The target is a SnoaL-like domain protein from Roseobacteraceae.

Target sequence: MPPKVIRKAEGRARHEARAEDIALALMGVGPLPCDMFAVDATWERGTEVPAAGRSAIVKIFEDLTAPDTITVDQVVSHGKAASVSGRLTRGTQSRIFCHVIRHTNETATKIAQVVSFEHSGGRNGI

Starting minibinder: DRILERVLEIADGEPTERGFQRMSRLYVIAAALGDKGDERYQRLYRRVSRLYRAFARRVFRQQ

Backbone model:
């Protein structure tokens, strides 16, 4: 059963749409080609030791579980970096997520670094 | 450009969604500066990241 994806913006710029797609894939929603990550890319999730290298990141993707619903509330882009944040549900749990994505250069050729965090979403109306 | 000062000003204020949006922009700018692996930029990025996470928690705690 595919997750329900809710997007708040229309006519989104190309690099914002790319950041959104990357963030959804990091949450287990939709595909992302593994070669979009630089060979030495890192992915830090919360306080965990960062996954170092494309190979480690690919293994994480194999274990991702898509949320029941996911809402993208905000996409912010500047140069080679973007931030995507929103809300998700897994069963009865509501959570807030954020992914900060840094590319290798301003043309967004490869993903160099991702920093992600989630919080328990107790805020009504987030 | 004094990114850290701007982040601290927002963090001193009310934890609002508007403040969260503004701080997100500053955080992304700090992340964009980190393309060199420069230790100075790494320290800035870590400090801004901690402030951003704390601010987000305050915004959500007010629920």
């Amino acid at each position: 059963m595919p997750p329900k994806v809710i997007r708040k913006a229309e006519g989104r710029a190309r690099h914002e749409a790319r950041a959104e797609d990357i963030a959804l894939a990091l949450m287990g929603v939709g595909p992302l080609p593994c070669d979009m990550f630089a060979v030495d890319a890192t992915w830090e999730r919360g306080t965990e030791v960062p996954a170092a290298g494309r190979s480690a990141i690919v293994k994480i993707f194999e274990d991702l579980t898509a949320p029941d619903t996911i809402t993208v509330d905000q996409v912010v882009s500047h140069g080679k970096a973007a931030s995507v944040s929103g809300r998700l549900t897994r069963g009865t749990q509501s959570r807030i997520f954020c992914h900060v994505i840094r590319h290798t250069n301003e043309t967004a050729t490869k993903i160099a670094q991702v920093v992600s965090f989630e919080h328990s979403g107790g805020r009504n109306g987030i | 450009d004094r990114i850290l000062e701007r982040v601290l000003e927002i963090a001193d204020g009310e934890p609002t969604e508007r403040g969260f949006q503004r701080m997100s922009r500053l955080y992304v700018i700090a992340a964009a500066l980190g393309d060199k692996g420069d230790e100075r930029y790494q320290r800035l990025y870590r400090r801004v990241s901690r402030l951003y996470r704390a601010f987000a928690r305050r915004v959500f705690r007010q629920q």

Every structure and outcome here was computed, and none comes from a binding measurement.

## Trial 1: Q21H and F60V

The binder mutations Q21H and F60V were strongly disfavored by the calculation relative to the starting design, the first reference. Q21, in helix 2, had rested against target Q74, and F60, in helix 3, against target I96 and I126. The variant could not be placed reliably on the target. Valine may be too short to replace the phenyl ring, but neither mutation can be singled out.

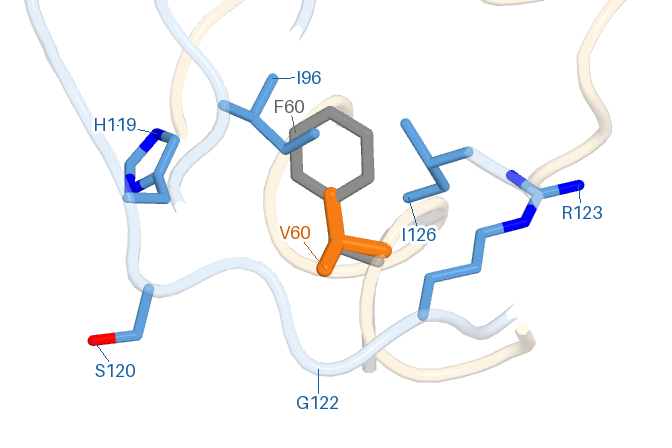
F60V overlaid on the earlier pose near target I96 and I126, with the old side chain gray, the new one orange and target residues blue. Throughout, dashed lines are the polar contacts of just the one model drawn; the text counts only contacts that most of the models share.

## Trial 2: D35W

D35W gave a poorer predicted binder. The loop aspartate had formed a salt bridge with target K80, which a bulky, uncharged tryptophan cannot do. That loss is a plausible cause, although the variant's binding mode was uncertain.

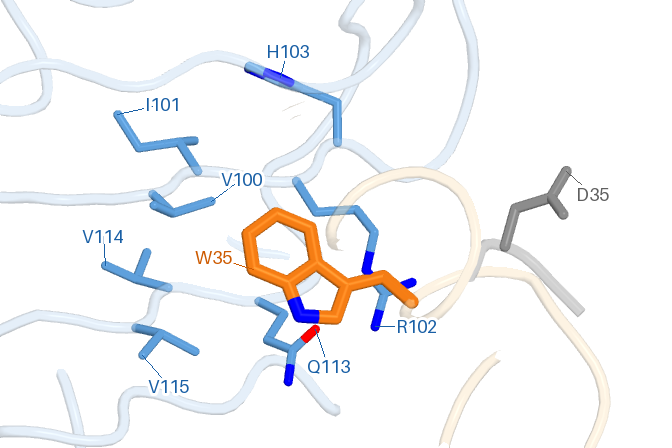
D35W overlaid on the earlier pose, with target V100, R102 and Q113.

## Trial 3: Q21I

With Q21I alone, predicted affinity decreased sharply. The flexible, polar glutamine beside target Q74 became a beta-branched side chain, which may fit this helical position badly. No dependable complex emerged to check that idea.

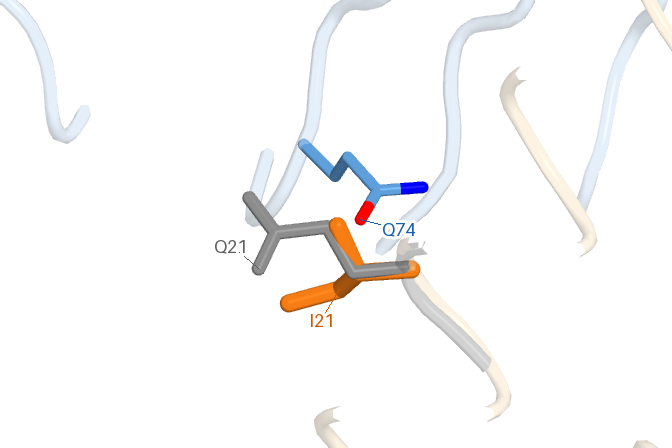
Q21I overlaid on the earlier pose beside target Q74.

## Trial 4: V59F

V59F ranked lower than the reference. This helix 3 valine had made no lasting contact with the target, and the phenylalanine variant had no trustworthy placement, so the contacts offer no explanation.

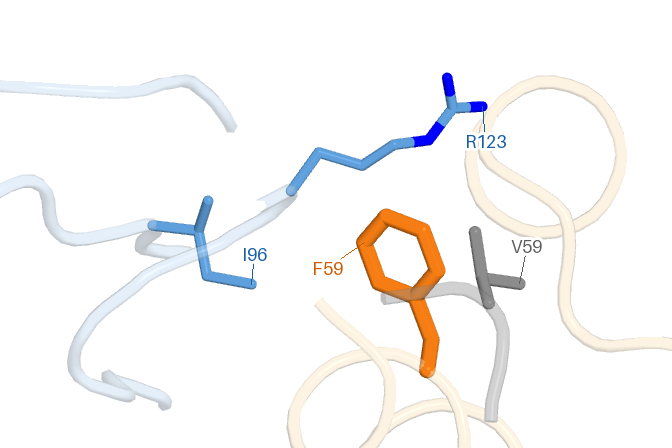
V59F with target I96 and R123.

## Trial 5: A32M and D35Q

Combining A32M with D35Q was computed to be unfavorable. Both binder positions had engaged target K80, A32 through a backbone hydrogen bond and D35 through its salt bridge. The new complex was too uncertain to read. As in trial 2, the charge at position 35 was gone, though the larger methionine could also have mattered.

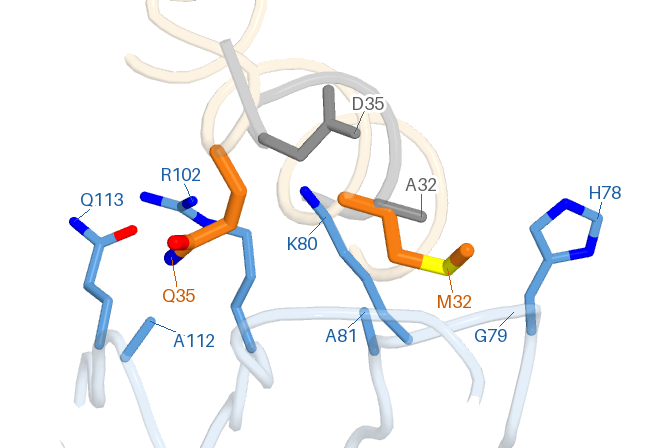
A32M and D35Q overlaid on the earlier pose near target H78, K80 and R102.

## Trial 6: S24T and A32G

S24T with A32G left predicted affinity about unchanged. Threonine kept the serine's hydrogen bond to target Q74 and, being a methyl group larger, also met V76. Glycine gave up the backbone hydrogen bond to target K80, while binder A31 gained one to target R102. Gains and losses may have canceled, and the reference stayed the same.

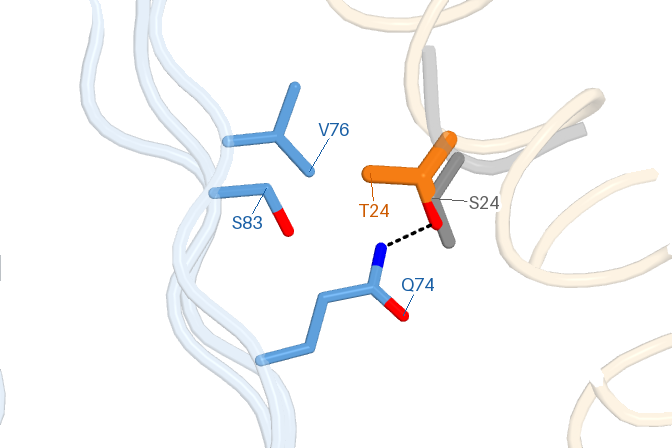
S24T with target Q74, V76 and S83.

## Trial 7: Y27V

Y27V was strongly favored by the calculation and became the new reference. Tyrosine and valine both contacted target V100 from helix 2, so the telling changes lay elsewhere. In helix 3, binder Y45 and Y52 now reached V100 too, and Y52 gained a hydrogen bond to target S83. The smaller side chain probably made room for these rings to settle onto the target's sheet.

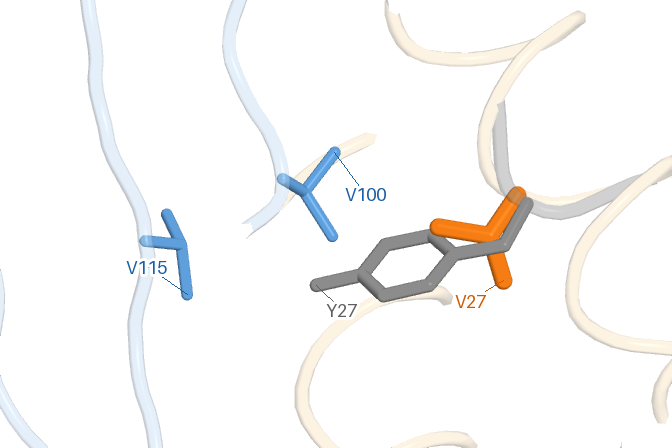
Y27V with target V100 and V115.

## Trial 8: A31M and A32G

A31M and A32G together ranked below the new reference. Methionine pressed against target A81, V100 and R102, which alanine had only grazed, while glycine lost the contact A32 now made with target H78. Binder Y45 also left V100, and the backbone hydrogen bond of binder G34 moved from target K80 to R102. Methionine may have competed with Y45 for space, though its effect was not isolated.

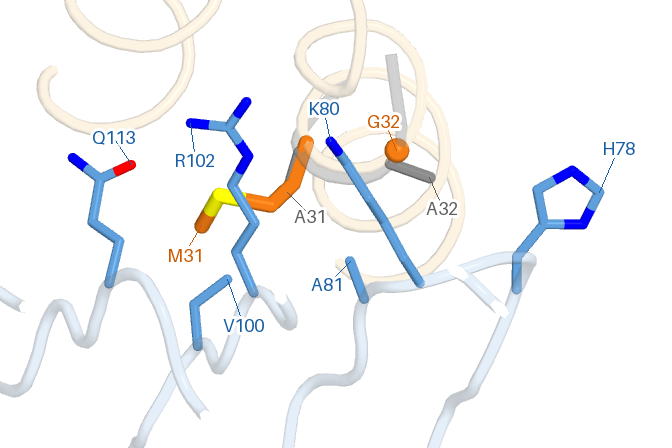
A31M and A32G with target H78, A81, V100 and R102.

## Trial 9: A31M and R53Y

Pairing A31M with R53Y produced a much poorer predicted binder. M31 again filled the space by target A81, V100 and R102, and also met Q113. In helix 3, R53 had hydrogen-bonded to target G46 and H119 and lain against F117; tyrosine kept only the F117 contact. Binder V28, Y45 and Y52 each lost a partner as well, suggesting a disturbance across both helices.

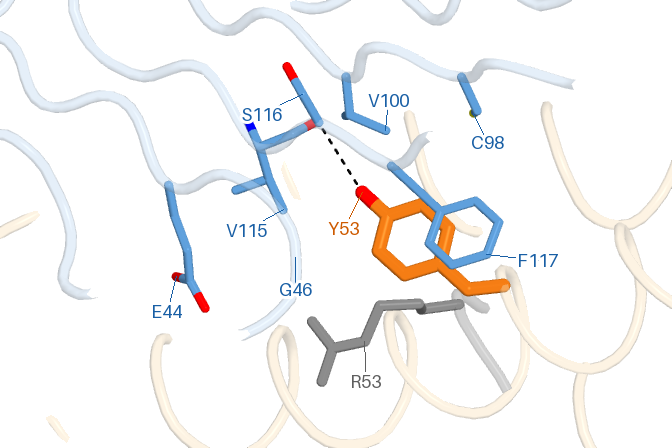
R53Y with target E44, G46 and F117.

## Trial 10: F20W and R57L

Predicted affinity fell steeply with F20W and R57L. Locally, both added contact: binder position 20 reached target Q74 as well as S85, and position 57 reached I96 as well as H119. However, binder Y52 switched its hydrogen bond from target S83 to S85 and lost V100. Shifting that tyrosine may have cost more than the new contacts returned.

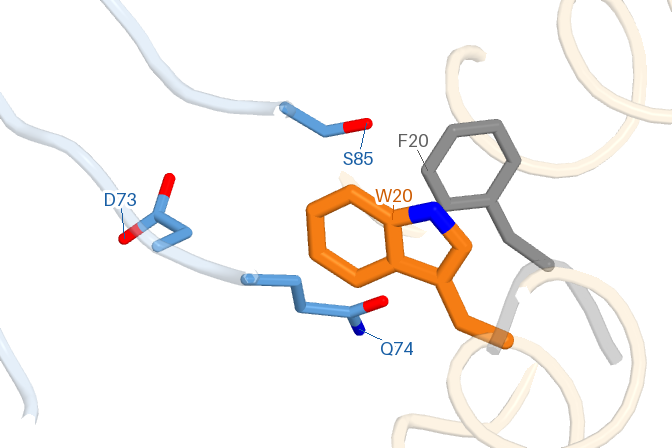
F20W with target D73, Q74 and S85.

## Trial 11: A31M and Y52W

The A31M and Y52W combination was computed to be highly unfavorable. Binder Y52 had lain across target C98, V100 and F117 with a hydrogen bond to S83, and A31 sat lightly beside V100 too. Enlarging both could have overcrowded this patch, but the calculation found no convincing arrangement of the complex.

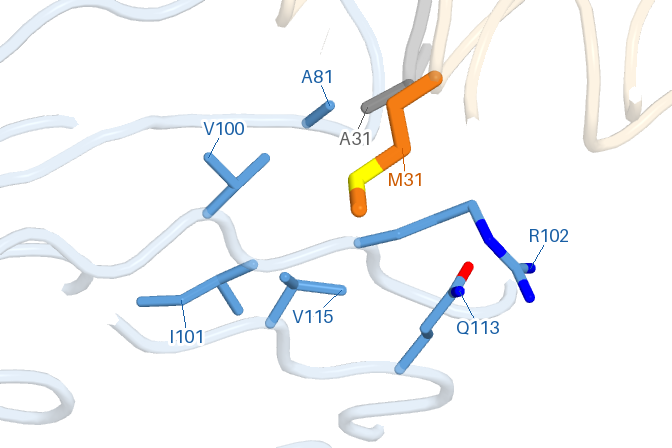
A31M with target A81, V100 and R102.

## Trial 12: Q42N and Y45V

Shortening two helix 3 side chains, with Q42N and Y45V, was disfavored by the calculation. Q42 had only brushed target R102 and Q113, and asparagine kept just a faint touch on R102. Y45 had covered target V100, Q113 and V115, whereas valine scarcely reached Q113. The missing ring seems the likelier cause.

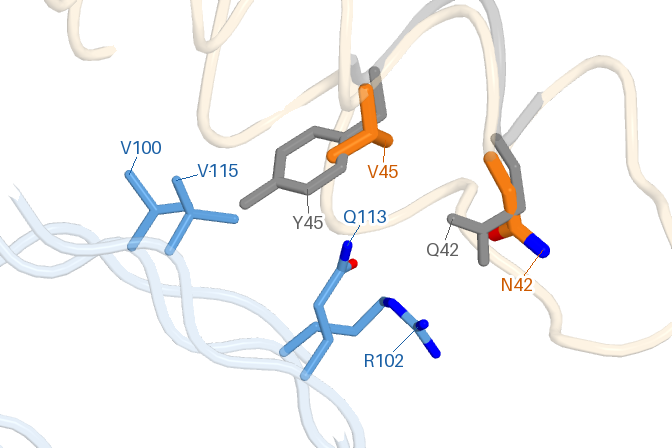
Q42N and Y45V with target V100, R102, Q113 and V115.

## Trial 13: V28A and Y52F

The variant carrying V28A and Y52F ranked far lower. Binder V28 had nestled among target V76, S77, H78, A81, A82 and S83, and alanine retained only A82. Phenylalanine, lacking the hydroxyl, lost the hydrogen bond to target S83 and also left V100. Either loss could have been costly, and new hydrogen bonds to target R102 did not make up the difference.

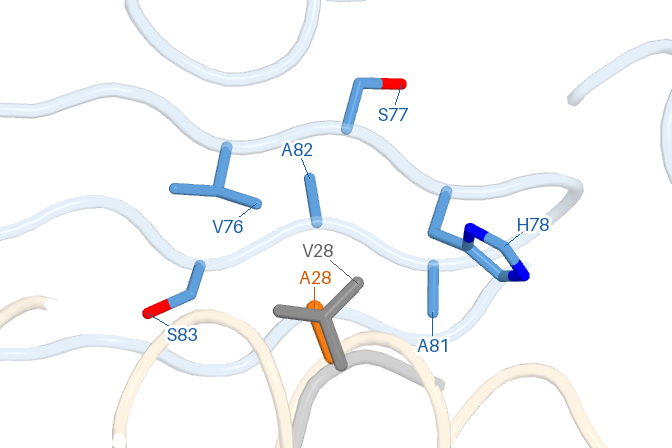
V28A with target V76, H78, A82 and S83.

## Trial 14: G19A and Q21L

G19A with Q21L caused a large decrease in predicted affinity. Leucine sat against target Q74, which glutamine only skimmed in this reference, while binder position 19 made no regular target contact before or after. The binder shifted on the target, and its G34 lost the backbone hydrogen bond to target K80. These contacts do not reveal which mutation moved it.

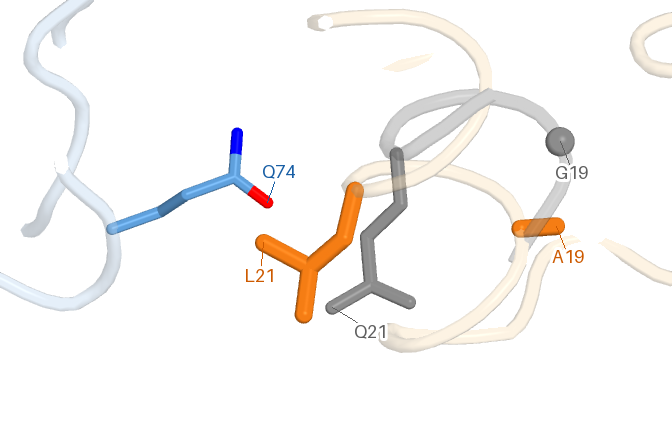
G19A and Q21L with target Q74.

## Trial 15: Q21L and L33E

Q21L combined with L33E gave a better predicted binder, and both were carried into the reference. L21 again leaned on target Q74, now joined by binder F20. The loop glutamate lightly touched target H78, where leucine had made no stable contact, and binder A31 and G34 gained backbone hydrogen bonds to target R102.

A charged residue may suit this loop better, although neither mutation was tested alone. Since Q21L appeared in trial 14 with the opposite outcome, its partner mutation evidently mattered.

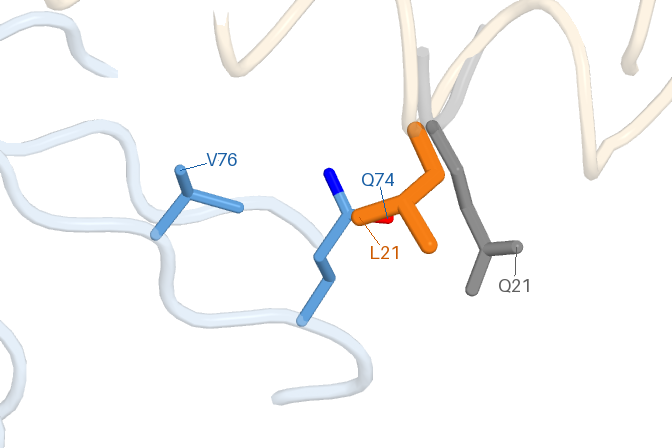
Q21L with target Q74 and V76.

## Trial 16: V27Y

Restoring the tyrosine with V27Y was strongly disfavored by the calculation. Position 27 still contacted target V100, but binder K36 lost its hold on target D40 and A112, and binder Q42 lost its hydrogen bond to Q113. Together with trial 7, this suggests that a large ring here keeps other parts of the binder from seating.

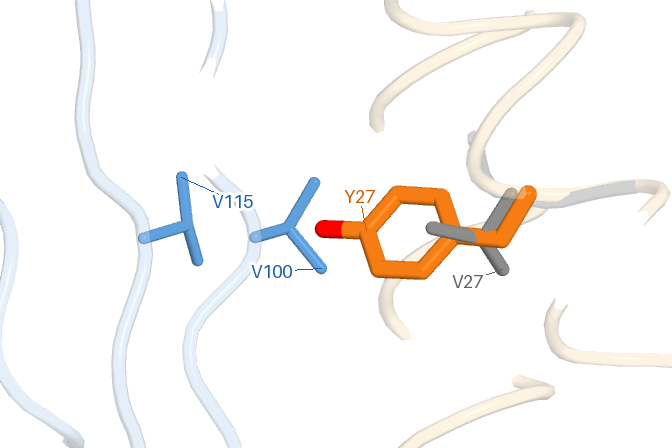
V27Y with target V100 and V115.

## Trial 17: A31M and Y52W

On the updated reference, A31M with Y52W again ranked far lower. A31 now had a backbone hydrogen bond to target R102, and Y52 still had its bond to target S83 and its nonpolar contacts. No credible binding mode was found for the variant, so crowding remained only a possible reason.

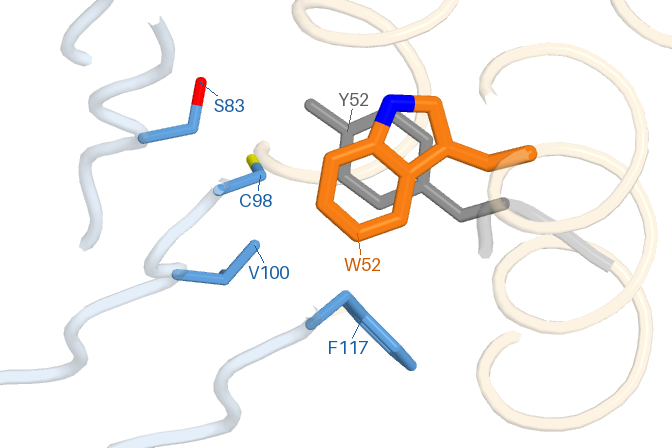
Y52W with target S83, C98, V100 and F117.

## Trial 18: Y52W

Y52W by itself was computed to be very unfavorable. Tryptophan stayed on target C98 and V100 but lost F117 and the hydrogen bond to S83. Farther away, binder G34, K36 and Q42 lost contacts with target R102, A112 and Q113, respectively. The site appears to suit the shape and hydroxyl of tyrosine, and this mutation alone could account for trials 11 and 17.

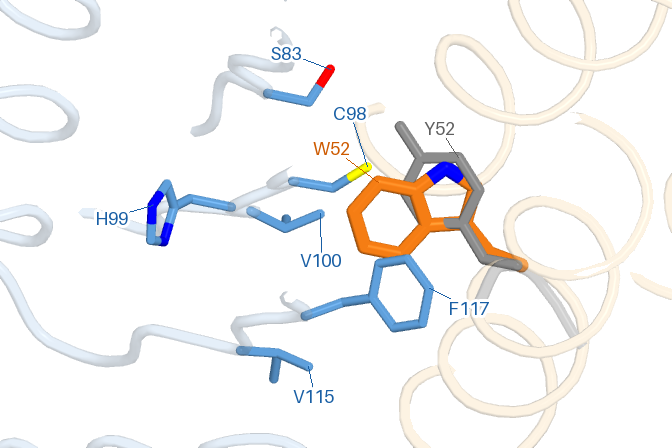
Y52W with target S83, C98, V100 and F117.

## Trial 19: A32G and A56S

Predicted affinity increased with A32G and A56S, and both were kept. Glycine traded the contact with target H78 for glancing ones with K80, A81 and R102. Serine preserved alanine's contact with target F117 and added a hydrogen bond to H119. Binder E17 and F60 also engaged target R123, E17 through a salt bridge, and binder K36 reached target Q113.

The new hydroxyl is an appealing explanation, since earlier pairs containing A32G brought no gain, but A56S was never tried separately.

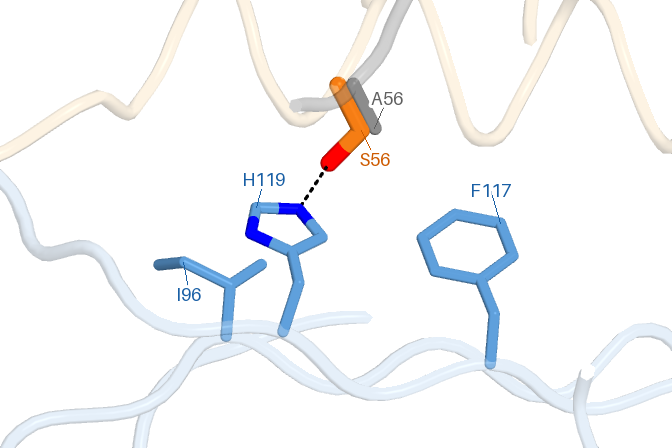
A56S with target I96, F117 and H119.

## What the predictions favor

The best design overall carried Q21L, Y27V, A32G, L33E and A56S. It was a far better predicted binder than the start, with a confidently modelled interface.

Final sequence: DRILERVLEIADGEPTERGFLRMSRLVVIAAGEGDKGDERYQRLYRRVSRLYRAFSRRVFRQQ

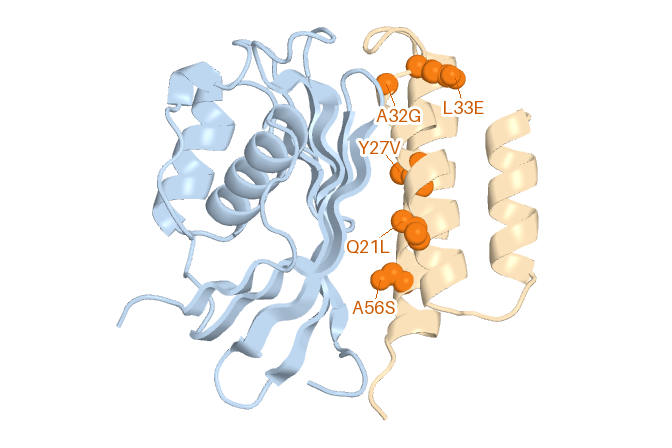
The final complex, with the target pale blue, the binder pale orange and side chains that differ from the start as orange spheres.

The predictions favor two helices fitted closely against the target's sheet. On binder helix 2, position 27 prefers compact valine to tyrosine over target V100, and valine at 28 fills the patch around V76, H78 and A82. Position 24 offers a hydroxyl to target Q74, with F20 and L21 alongside. Small residues at 31 and 32 accompany backbone hydrogen bonds from binder A31 and G34 to target R102, and the best design keeps acidic loop residues at 33 and 35.

On binder helix 3, the calculations favor tyrosine at 45, against target Q113 and V115, and at 52, where the ring covers C98, V100 and F117 and the hydroxyl reaches S83. R53 lies against target F117, a small polar side chain at 56 bonds to H119, and F60 covers I96.

The clearest mutations to avoid, each disfavored alone, are tyrosine at 27, isoleucine at 21, tryptophan at 35 or 52, and phenylalanine at 59. Methionine at 31 and shorter side chains at 28, 45 or 60 also look risky, though they were tried only in pairs. Added local contact often came with lower predicted affinity, so a larger side chain is best judged by what happens to the rest of the interface.